User: The target is a helix-turn-helix transcriptional regulator from Streptomyces, and the binder is a nanobody.

Target: MPRNPHAAIPAPPGCMWIADAADHLGLSIHTLYKWRQLDTGPASFAIGRKVAYRIDVLDAYLDSLQAPRRIDTAPTRRSRRTRRPAAA

Starting nanobody: QVQLQESGGGLVQPGGSLRLSCAASGFTLDVYYMSWVRQAPGEGREWVSSIYVNSGRTYYADSVKGRFTIARDNVKNTLYLLMDSLKSDDTAVYYCARELYPGYPDSWGQGTQVTVSS

Predicted structure:
Amino acid sequence: MPRNPHAAIPAPPGCMWIADAADHLGLSIHTLYKWRQLDTGPASFAIGRKVAYRIDVLDAYLDSLQAPRRIDTAPTRRSRRTRRPAAA
Amino acid sequence: QVQLQESGGGLVQPGGSLRLSCAASGFTLDVYYMSWVRQAPGEGREWVSSIYVNSGRTYYADSVKGRFTIARDNVKNTLYLLMDSLKSDDTAVYYCARELYPGYPDSWGQGTQVTVSS
């Protein structure tokens, strides 16, 4: 059986790395990095220098796109021109 | 199974202080968006404060900014809301929520009543 000693490290069970998460959502990886910068989008976490997403969170996010928002939240860090625009 | 349990509410005089707690089980709260939301009698739910997973940034509604502090204790897996300079307008049931992303809660506690009256 061939072996690839340089194969990418697989994400932990139940997770996928950010590149795969982007494909899962049908978005560019740059969008997901931007969401992290803005403190928005599906919850994510770092393992060392790599970013992971739980698959169940990504699927719940996709399901939520068919539903109205349930609560106003704080604006993201750069959601408007001014810091902390009118209360959401 | 995911559970959130709020506590620490009570009756307090205007200007007083309270610390609310939200004990989380079934998940590690430091890898999720966490929020406090309140509901006054006859009103809809109002977002109060959030702490975000990666940045650790805290956000506050204008009505509570400078008076309330959100914090977490990862050892106890517990979220806190420290409330100072309480006013009658702060009277509400306070809920802790886990959010999949800002504005979309997937889990709630049962709430804890805060009553501010003279």

Where do they meet?

Reply: The modelled site centres on the target loop from Asp39 to Ser44, with neighbouring helix and strand residues and part of the arginine-rich tail. All structures and outcomes here come from prediction rather than measurement. Numbering is sequential along each chain, not by an antibody scheme. Every change is in the nanobody, and "the parent" is the best design so far.

User: Pro102 rests on target Thr40, Gly103 grazes target Arg69 and Ile71, and Pro105 lies against Ile71. Is predicted binding preserved, improved or reduced following Pro102Phe/Gly103Asn/Pro105Phe?

Reply: Reduced. No reliable pose emerges, so the new contacts are unknown. Replacing two prolines and a glycine may reshape CDR3.

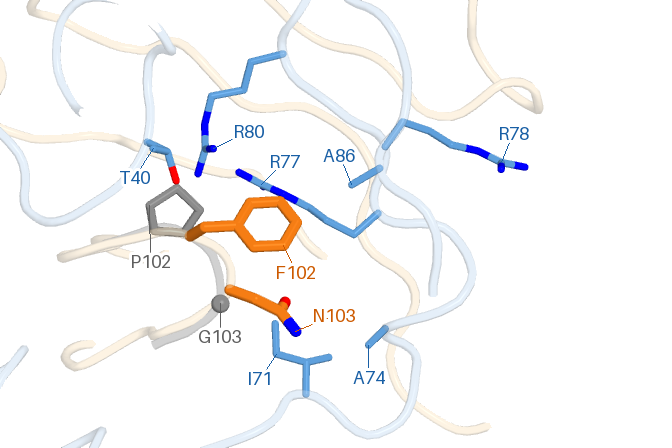
Pro102Phe and Gly103Asn near target Thr40 and Ile71, with old side chains gray, new ones orange and target residues blue. Each close-up shows one of several predicted models, with close polar atoms joined by dashes; a bond that most other predictions lack is treated as absent in the text.

User: Tyr33 hydrogen-bonds to the target backbone at Thr40 and Gly41, and Tyr52 leans on target Asp39. Is Tyr33Phe/Tyr52Trp predicted to bind more strongly or weakly than the parent?

Reply: More weakly. Its placement is uncertain, but phenylalanine lacks the hydroxyl for those bonds, and tryptophan may crowd Asp39.

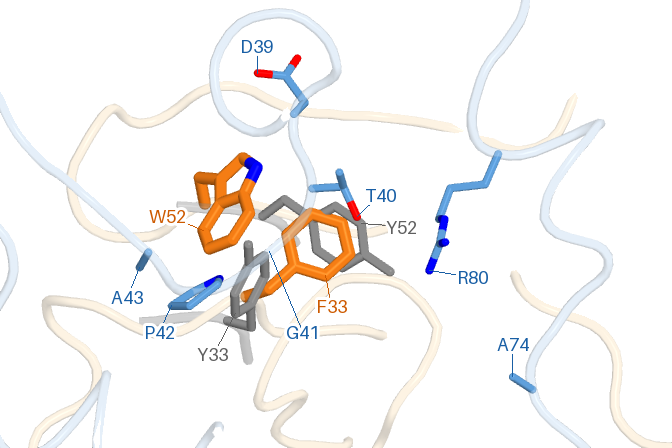
Tyr33Phe/Tyr52Trp beside the target loop from Asp39 to Ala43.

User: Tyr32 hydrogen-bonds to target Arg54. What's Tyr32Val likely to do to binding?

Reply: Likely diminish it. The pose is unresolved, but valine cannot make that bond and is probably too short to lie along the arginine.

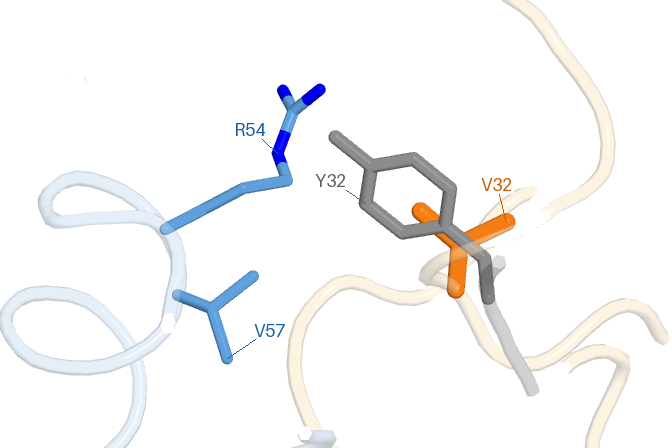
Tyr32Val with target Arg54 and Val57.

User: Tyr33 holds the target loop, Glu99 has no steady partner, and Tyr101 touches target Gly41 and Tyr61 while hydrogen-bonding to Ser64. Briefly, how does Tyr33Val/Glu99His/Tyr101Met change binding?

Reply: It erodes predicted binding. Losing two aromatic contacts is a plausible cause, though there is no dependable structure to check.

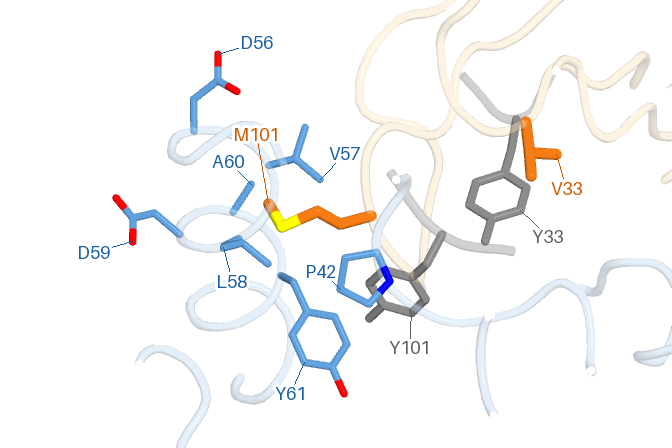
Tyr101Met and Tyr33Val laid onto the parent's pose, with target Pro42, Ala60 and Tyr61.

User: Asn54 hydrogen-bonds to target Arg36 and Ser44, and Pro105 meets target Ile71. Does Asn54Val/Pro105Val preserve, improve or reduce predicted binding?

Reply: It roughly preserves it, and the parent stays. The geometry is unclear, but the result suggests that neither original side chain is essential.

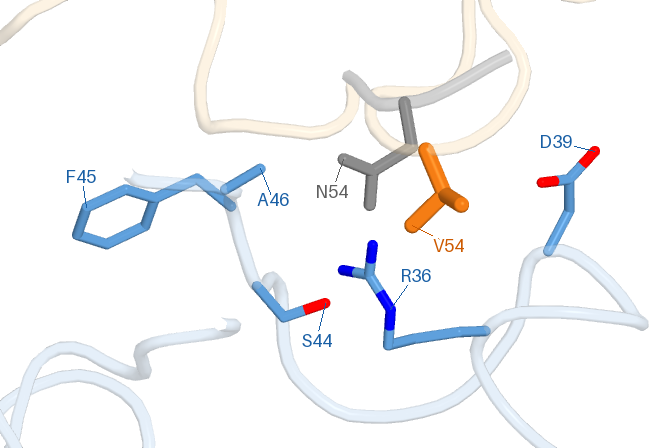
Asn54Val with target Arg36, Ser44 and Phe45.

User: Tyr52 touches target Asp39, Asn54 bonds to target Arg36 and Ser44, and Gly103 skims the tail. Is Tyr52Arg/Asn54His/Gly103Thr a stronger or weaker binder than the parent?

Reply: Neither: it is predicted to be about on par, and is not kept. Arginine might pair with Asp39 and offset other losses, but no trustworthy pose shows this.

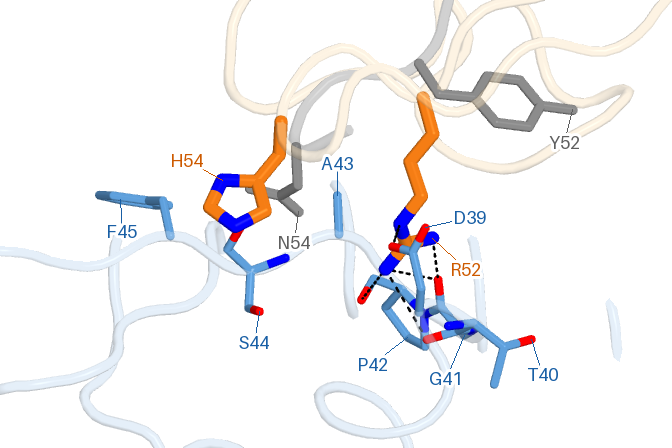
Tyr52Arg and Asn54His along target Asp39 to Phe45.

User: Tyr59 hydrogen-bonds to target Asp39 and touches Arg84, while Tyr104 rests against target Ser64 and Arg70. What's Tyr59Leu/Tyr104Asp likely to do?

Reply: Likely diminish binding. The arrangement is uncertain, but a negative charge near the target's arginines apparently fails to make up for two lost tyrosines.

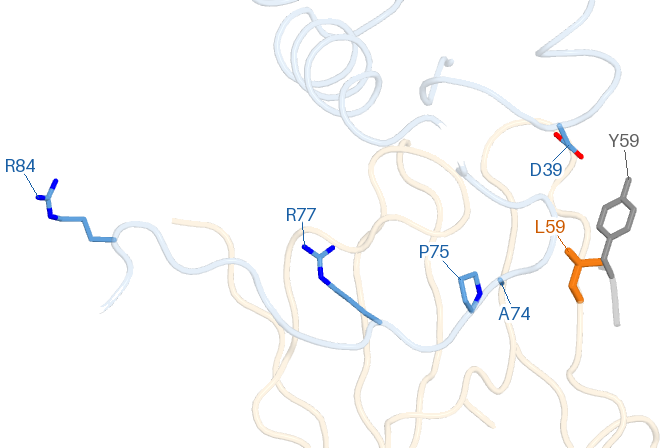
Tyr59Leu with target Asp39 and Arg84.

User: Pro105 contacts target Ile71, and the nanobody's Asp106 has no lasting contact. What does Pro105Phe/Asp106Gly do?

Reply: It erodes computed binding and gives no settled pose. Removing a proline while adding a glycine may loosen CDR3.

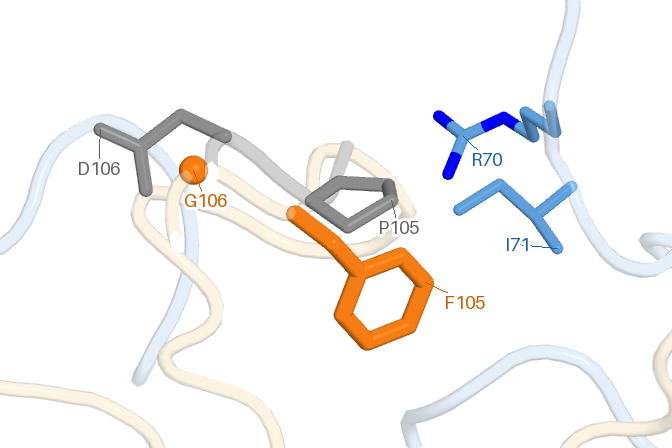
Pro105Phe/Asp106Gly with target Arg70 and Ile71.

User: Pro102 sits on target Thr40. Is predicted binding preserved, improved or reduced by Pro102Phe alone?

Reply: Reduced. The new ring cannot be placed reliably, but compact, rigid proline probably fits better against the target loop.

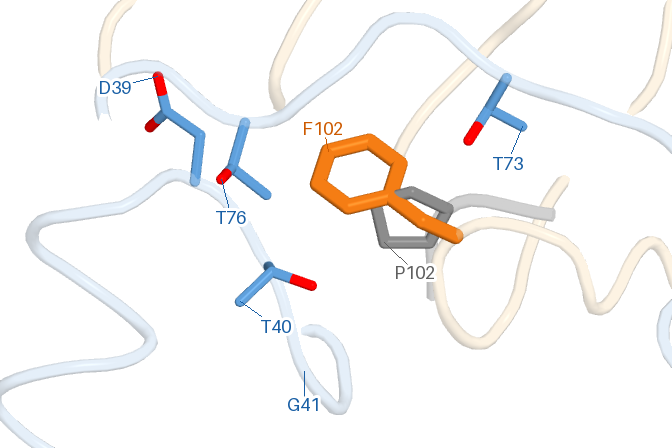
Pro102Phe overlaid on the parent's pose, with target Asp39, Thr40 and Gly41.

User: Tyr32 bonds to target Arg54, Val53 brushes target Ser44, and Pro102 meets target Thr40. Is Tyr32Glu/Val53Thr/Pro102Asn expected to be stronger or weaker than the parent?

Reply: Weaker, with unresolved contacts. Single changes at nanobody positions 32 and 102 also lose ground, so either could be responsible.

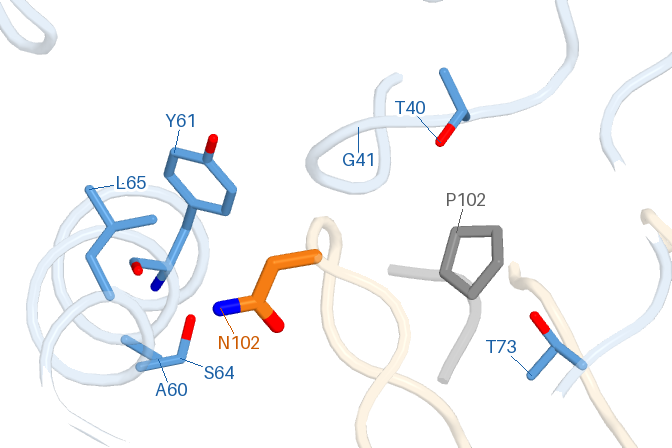
Pro102Asn superimposed on the parent's pose, with target Thr40, Gly41 and Tyr61.

User: Tyr52 touches target Asp39, Ser55 hydrogen-bonds to it, and Asn54 bonds to target Arg36 and Ser44. What's the likely effect of Tyr52Lys/Asn54His/Ser55Lys?

Reply: Likely diminished binding. No clear pose explains it, but flexible lysines may suit Asp39 less than their charge suggests, especially with target Arg36 nearby.

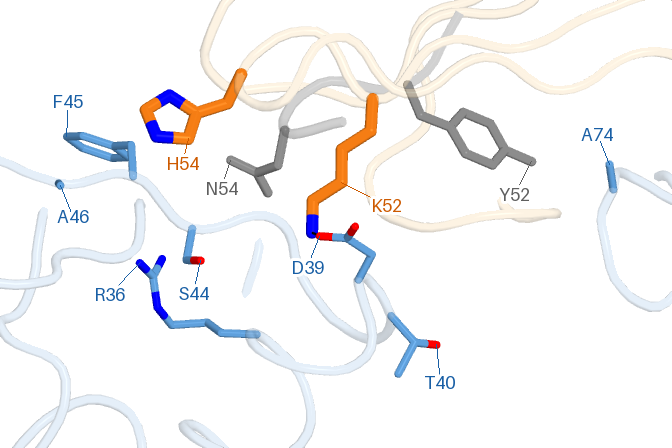
Tyr52Lys and Asn54His with target Arg36, Asp39 and Ser44.

User: Tyr52 meets target Asp39, Glu99 lacks a steady partner, and Tyr101 contacts target Gly41, Tyr61 and Ser64. How does Tyr52Arg/Glu99Asp/Tyr101Phe change binding?

Reply: It erodes predicted binding. Phenylalanine cannot hydrogen-bond to Ser64, but with three changes and an uncertain structure, the cause stays open.

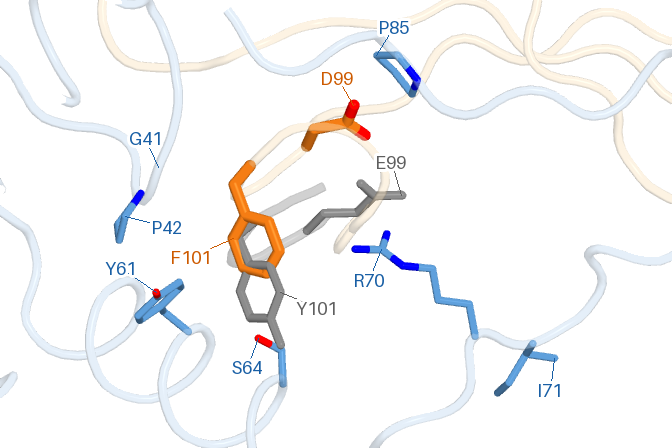
Tyr101Phe and Glu99Asp with target Gly41, Tyr61 and Ser64.

User: With Tyr52 and Tyr101 making those same contacts, is predicted binding preserved, improved or reduced following Tyr52Asn/Tyr101Phe?

Reply: Greatly improved, and this mutant becomes the parent. Asn52 hydrogen-bonds to target Asp39, and Phe101 keeps the ring's packing. The pose shifts, bringing nanobody Tyr104 against target Arg69. A small, neutral donor probably suits the aspartate, and the hydroxyl at 101 looks dispensable, though neither change is isolated.

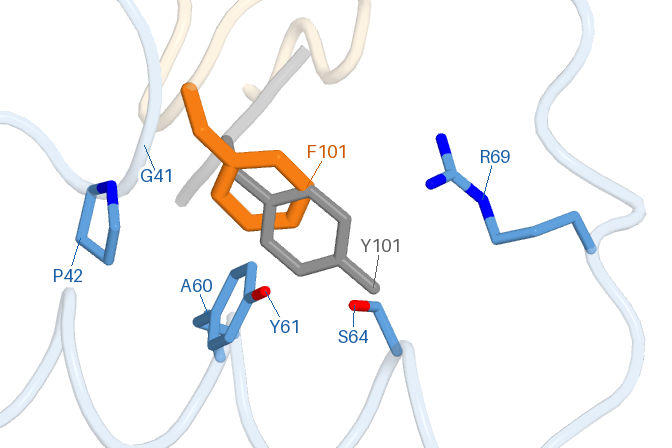
Tyr101Phe among target Gly41, Pro42, Tyr61 and Ser64.

User: Asn52 now bonds to target Asp39, Asn54 bonds to target Arg36 and Ser44, and Tyr104 touches target Ser64, Arg69 and Ile71. Is Asn52Thr/Asn54Leu/Tyr104Lys stronger or weaker?

Reply: Far weaker in the prediction, with no convincing pose. Threonine may not reach Asp39, leucine's side chain cannot hydrogen-bond, and lysine may be repelled by the basic tail.

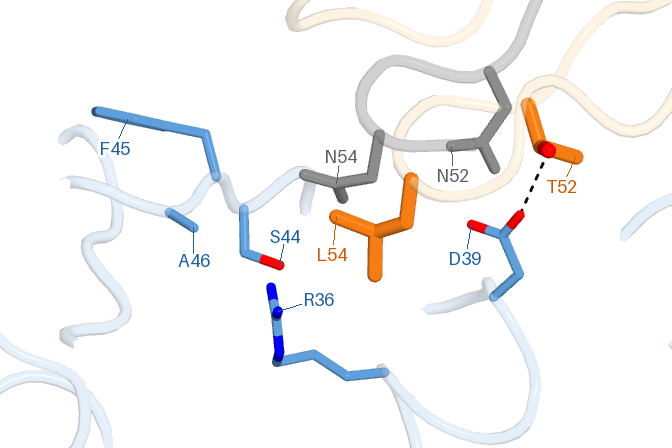
Asn52Thr and Asn54Leu with target Arg36, Asp39 and Ser44.

User: In this parent, Pro105 only grazes target Ile71 and Thr73. What's Pro105Phe likely to do to binding?

Reply: Likely enhance it, so it is carried forward. Phe105 merely brushes target Arg84, which hardly explains the gain. The benefit may lie in a shifted pose, where Pro102 gains target Gly41 and Tyr104 leaves target Arg69. The earlier losing mutants with Pro105Phe have additional changes and a different parent, so context seems to matter.

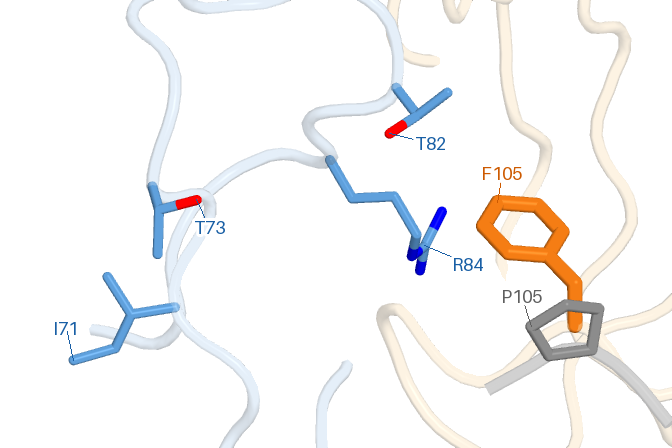
Pro105Phe with target Ile71, Thr73 and Arg84.

User: Leu29 makes no steady contact, Ser55 hydrogen-bonds to target Asp39, and Phe101 lies on target Ala60, Tyr61 and Ser64. Briefly, how does Leu29Ile/Ser55Thr/Phe101Trp change binding?

Reply: It boosts predicted binding and becomes the parent. Trp101 keeps those helix contacts and also reaches target Gly41 and Pro42, while Ile29 and Thr55 have no steady partners. The pose moves: Tyr32 now lies against target Arg54, and Tyr33 trades its bonds to target Thr40 and Gly41 for Asp39. The larger ring bridging helix and loop is a plausible cause, though it is not tested alone.

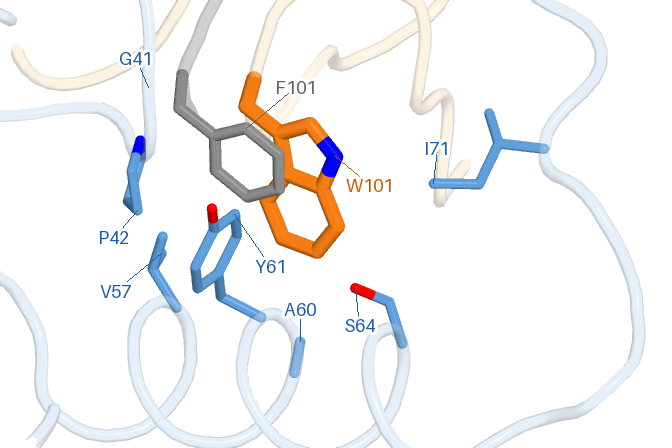
Phe101Trp among target Gly41, Pro42, Ala60, Tyr61 and Ser64.

User: Tyr59 bonds to target Asp39 and touches Pro85. Leu100 pairs its backbone with target Ala43 and contacts Val57, while Gly103 has no steady partner. Does Tyr59Asn/Leu100Ile/Gly103Leu preserve, improve or reduce predicted binding?

Reply: It sharply reduces it. Ile100 retains both contacts, Asn59 touches target Arg83, and Leu103 meets target Arg77. Losing the tyrosine's hold on Asp39 may be the main cost, even though nanobody Arg57 gains a salt bridge there.

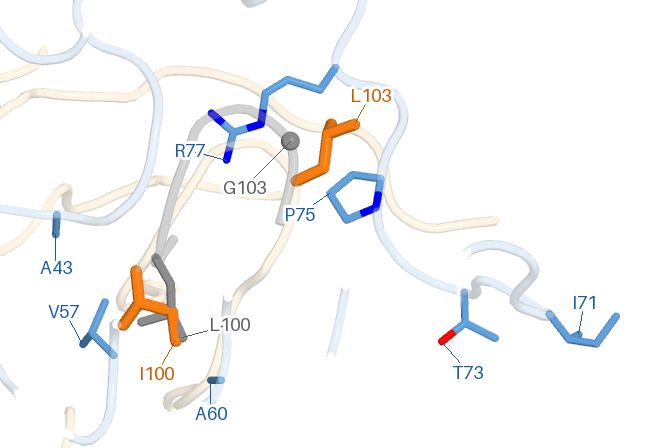
Leu100Ile and Gly103Leu with target Ala43, Val57 and Arg77.

User: Ser50 has no stable contact, Arg57 lies against target Asp39, and Pro102 touches target Thr40, Gly41 and Arg80. Is Ser50Arg/Arg57Ser/Pro102Leu predicted to be stronger or weaker than the parent?

Reply: Much weaker. In a shifted pose, Arg50 finds no steady partner, Ser57 scarcely reaches Asp39, and Leu102 keeps only Thr40. Thinner packing around the target loop is the likely reason.

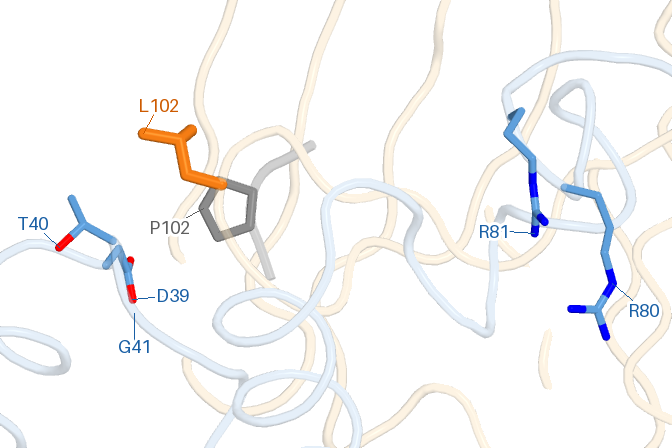
Pro102Leu with target Thr40, Gly41 and Arg80.

User: Which design comes out best overall?

Reply: The one carrying Leu29Ile/Tyr52Asn/Ser55Thr/Tyr101Trp/Pro105Phe. It is predicted to bind far better than the start, and its interface is modelled with confidence.

Final nanobody: QVQLQESGGGLVQPGGSLRLSCAASGFTIDVYYMSWVRQAPGEGREWVSSINVNTGRTYYADSVKGRFTIARDNVKNTLYLLMDSLKSDDTAVYYCARELWPGYFDSWGQGTQVTVSS

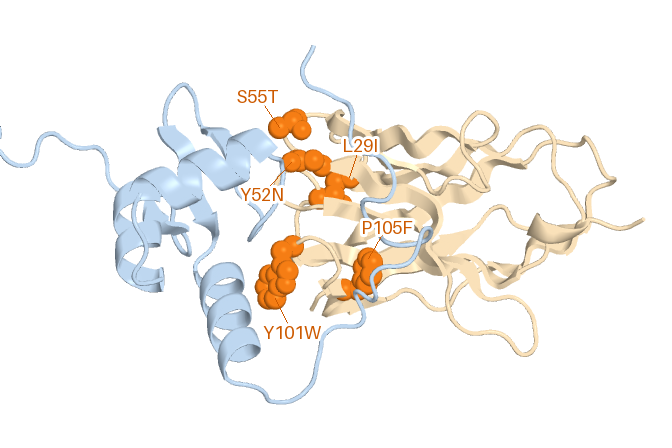
The final complex, with the target pale blue, the nanobody pale orange and side chains that differ from the start as orange spheres.

User: So what does this target want from a binder?

Reply: The predictions favor neutral hydrogen-bond donors around target Asp39, supplied by nanobody Tyr33, Asn52 and Tyr59, with Arg57 packed alongside. They also favor a large aromatic at nanobody position 101, where tryptophan spans target Gly41 and Pro42 and the helix face of Ala60, Tyr61 and Ser64. On either side of it, Leu100 pairs with the backbone of target Ala43, and compact Pro102 fits against the target loop. Nanobody Tyr32 offers target Arg54 both packing and a hydrogen bond. Phenylalanine at 105 can help, perhaps indirectly, and position 54 tolerates some variation in the starting design.

They argue against replacing Pro102 or shrinking Tyr32. Removing the tyrosines at nanobody positions 33, 59 and 104, or placing lysines around target Asp39, also looks unfavorable, although that evidence comes only from combined changes.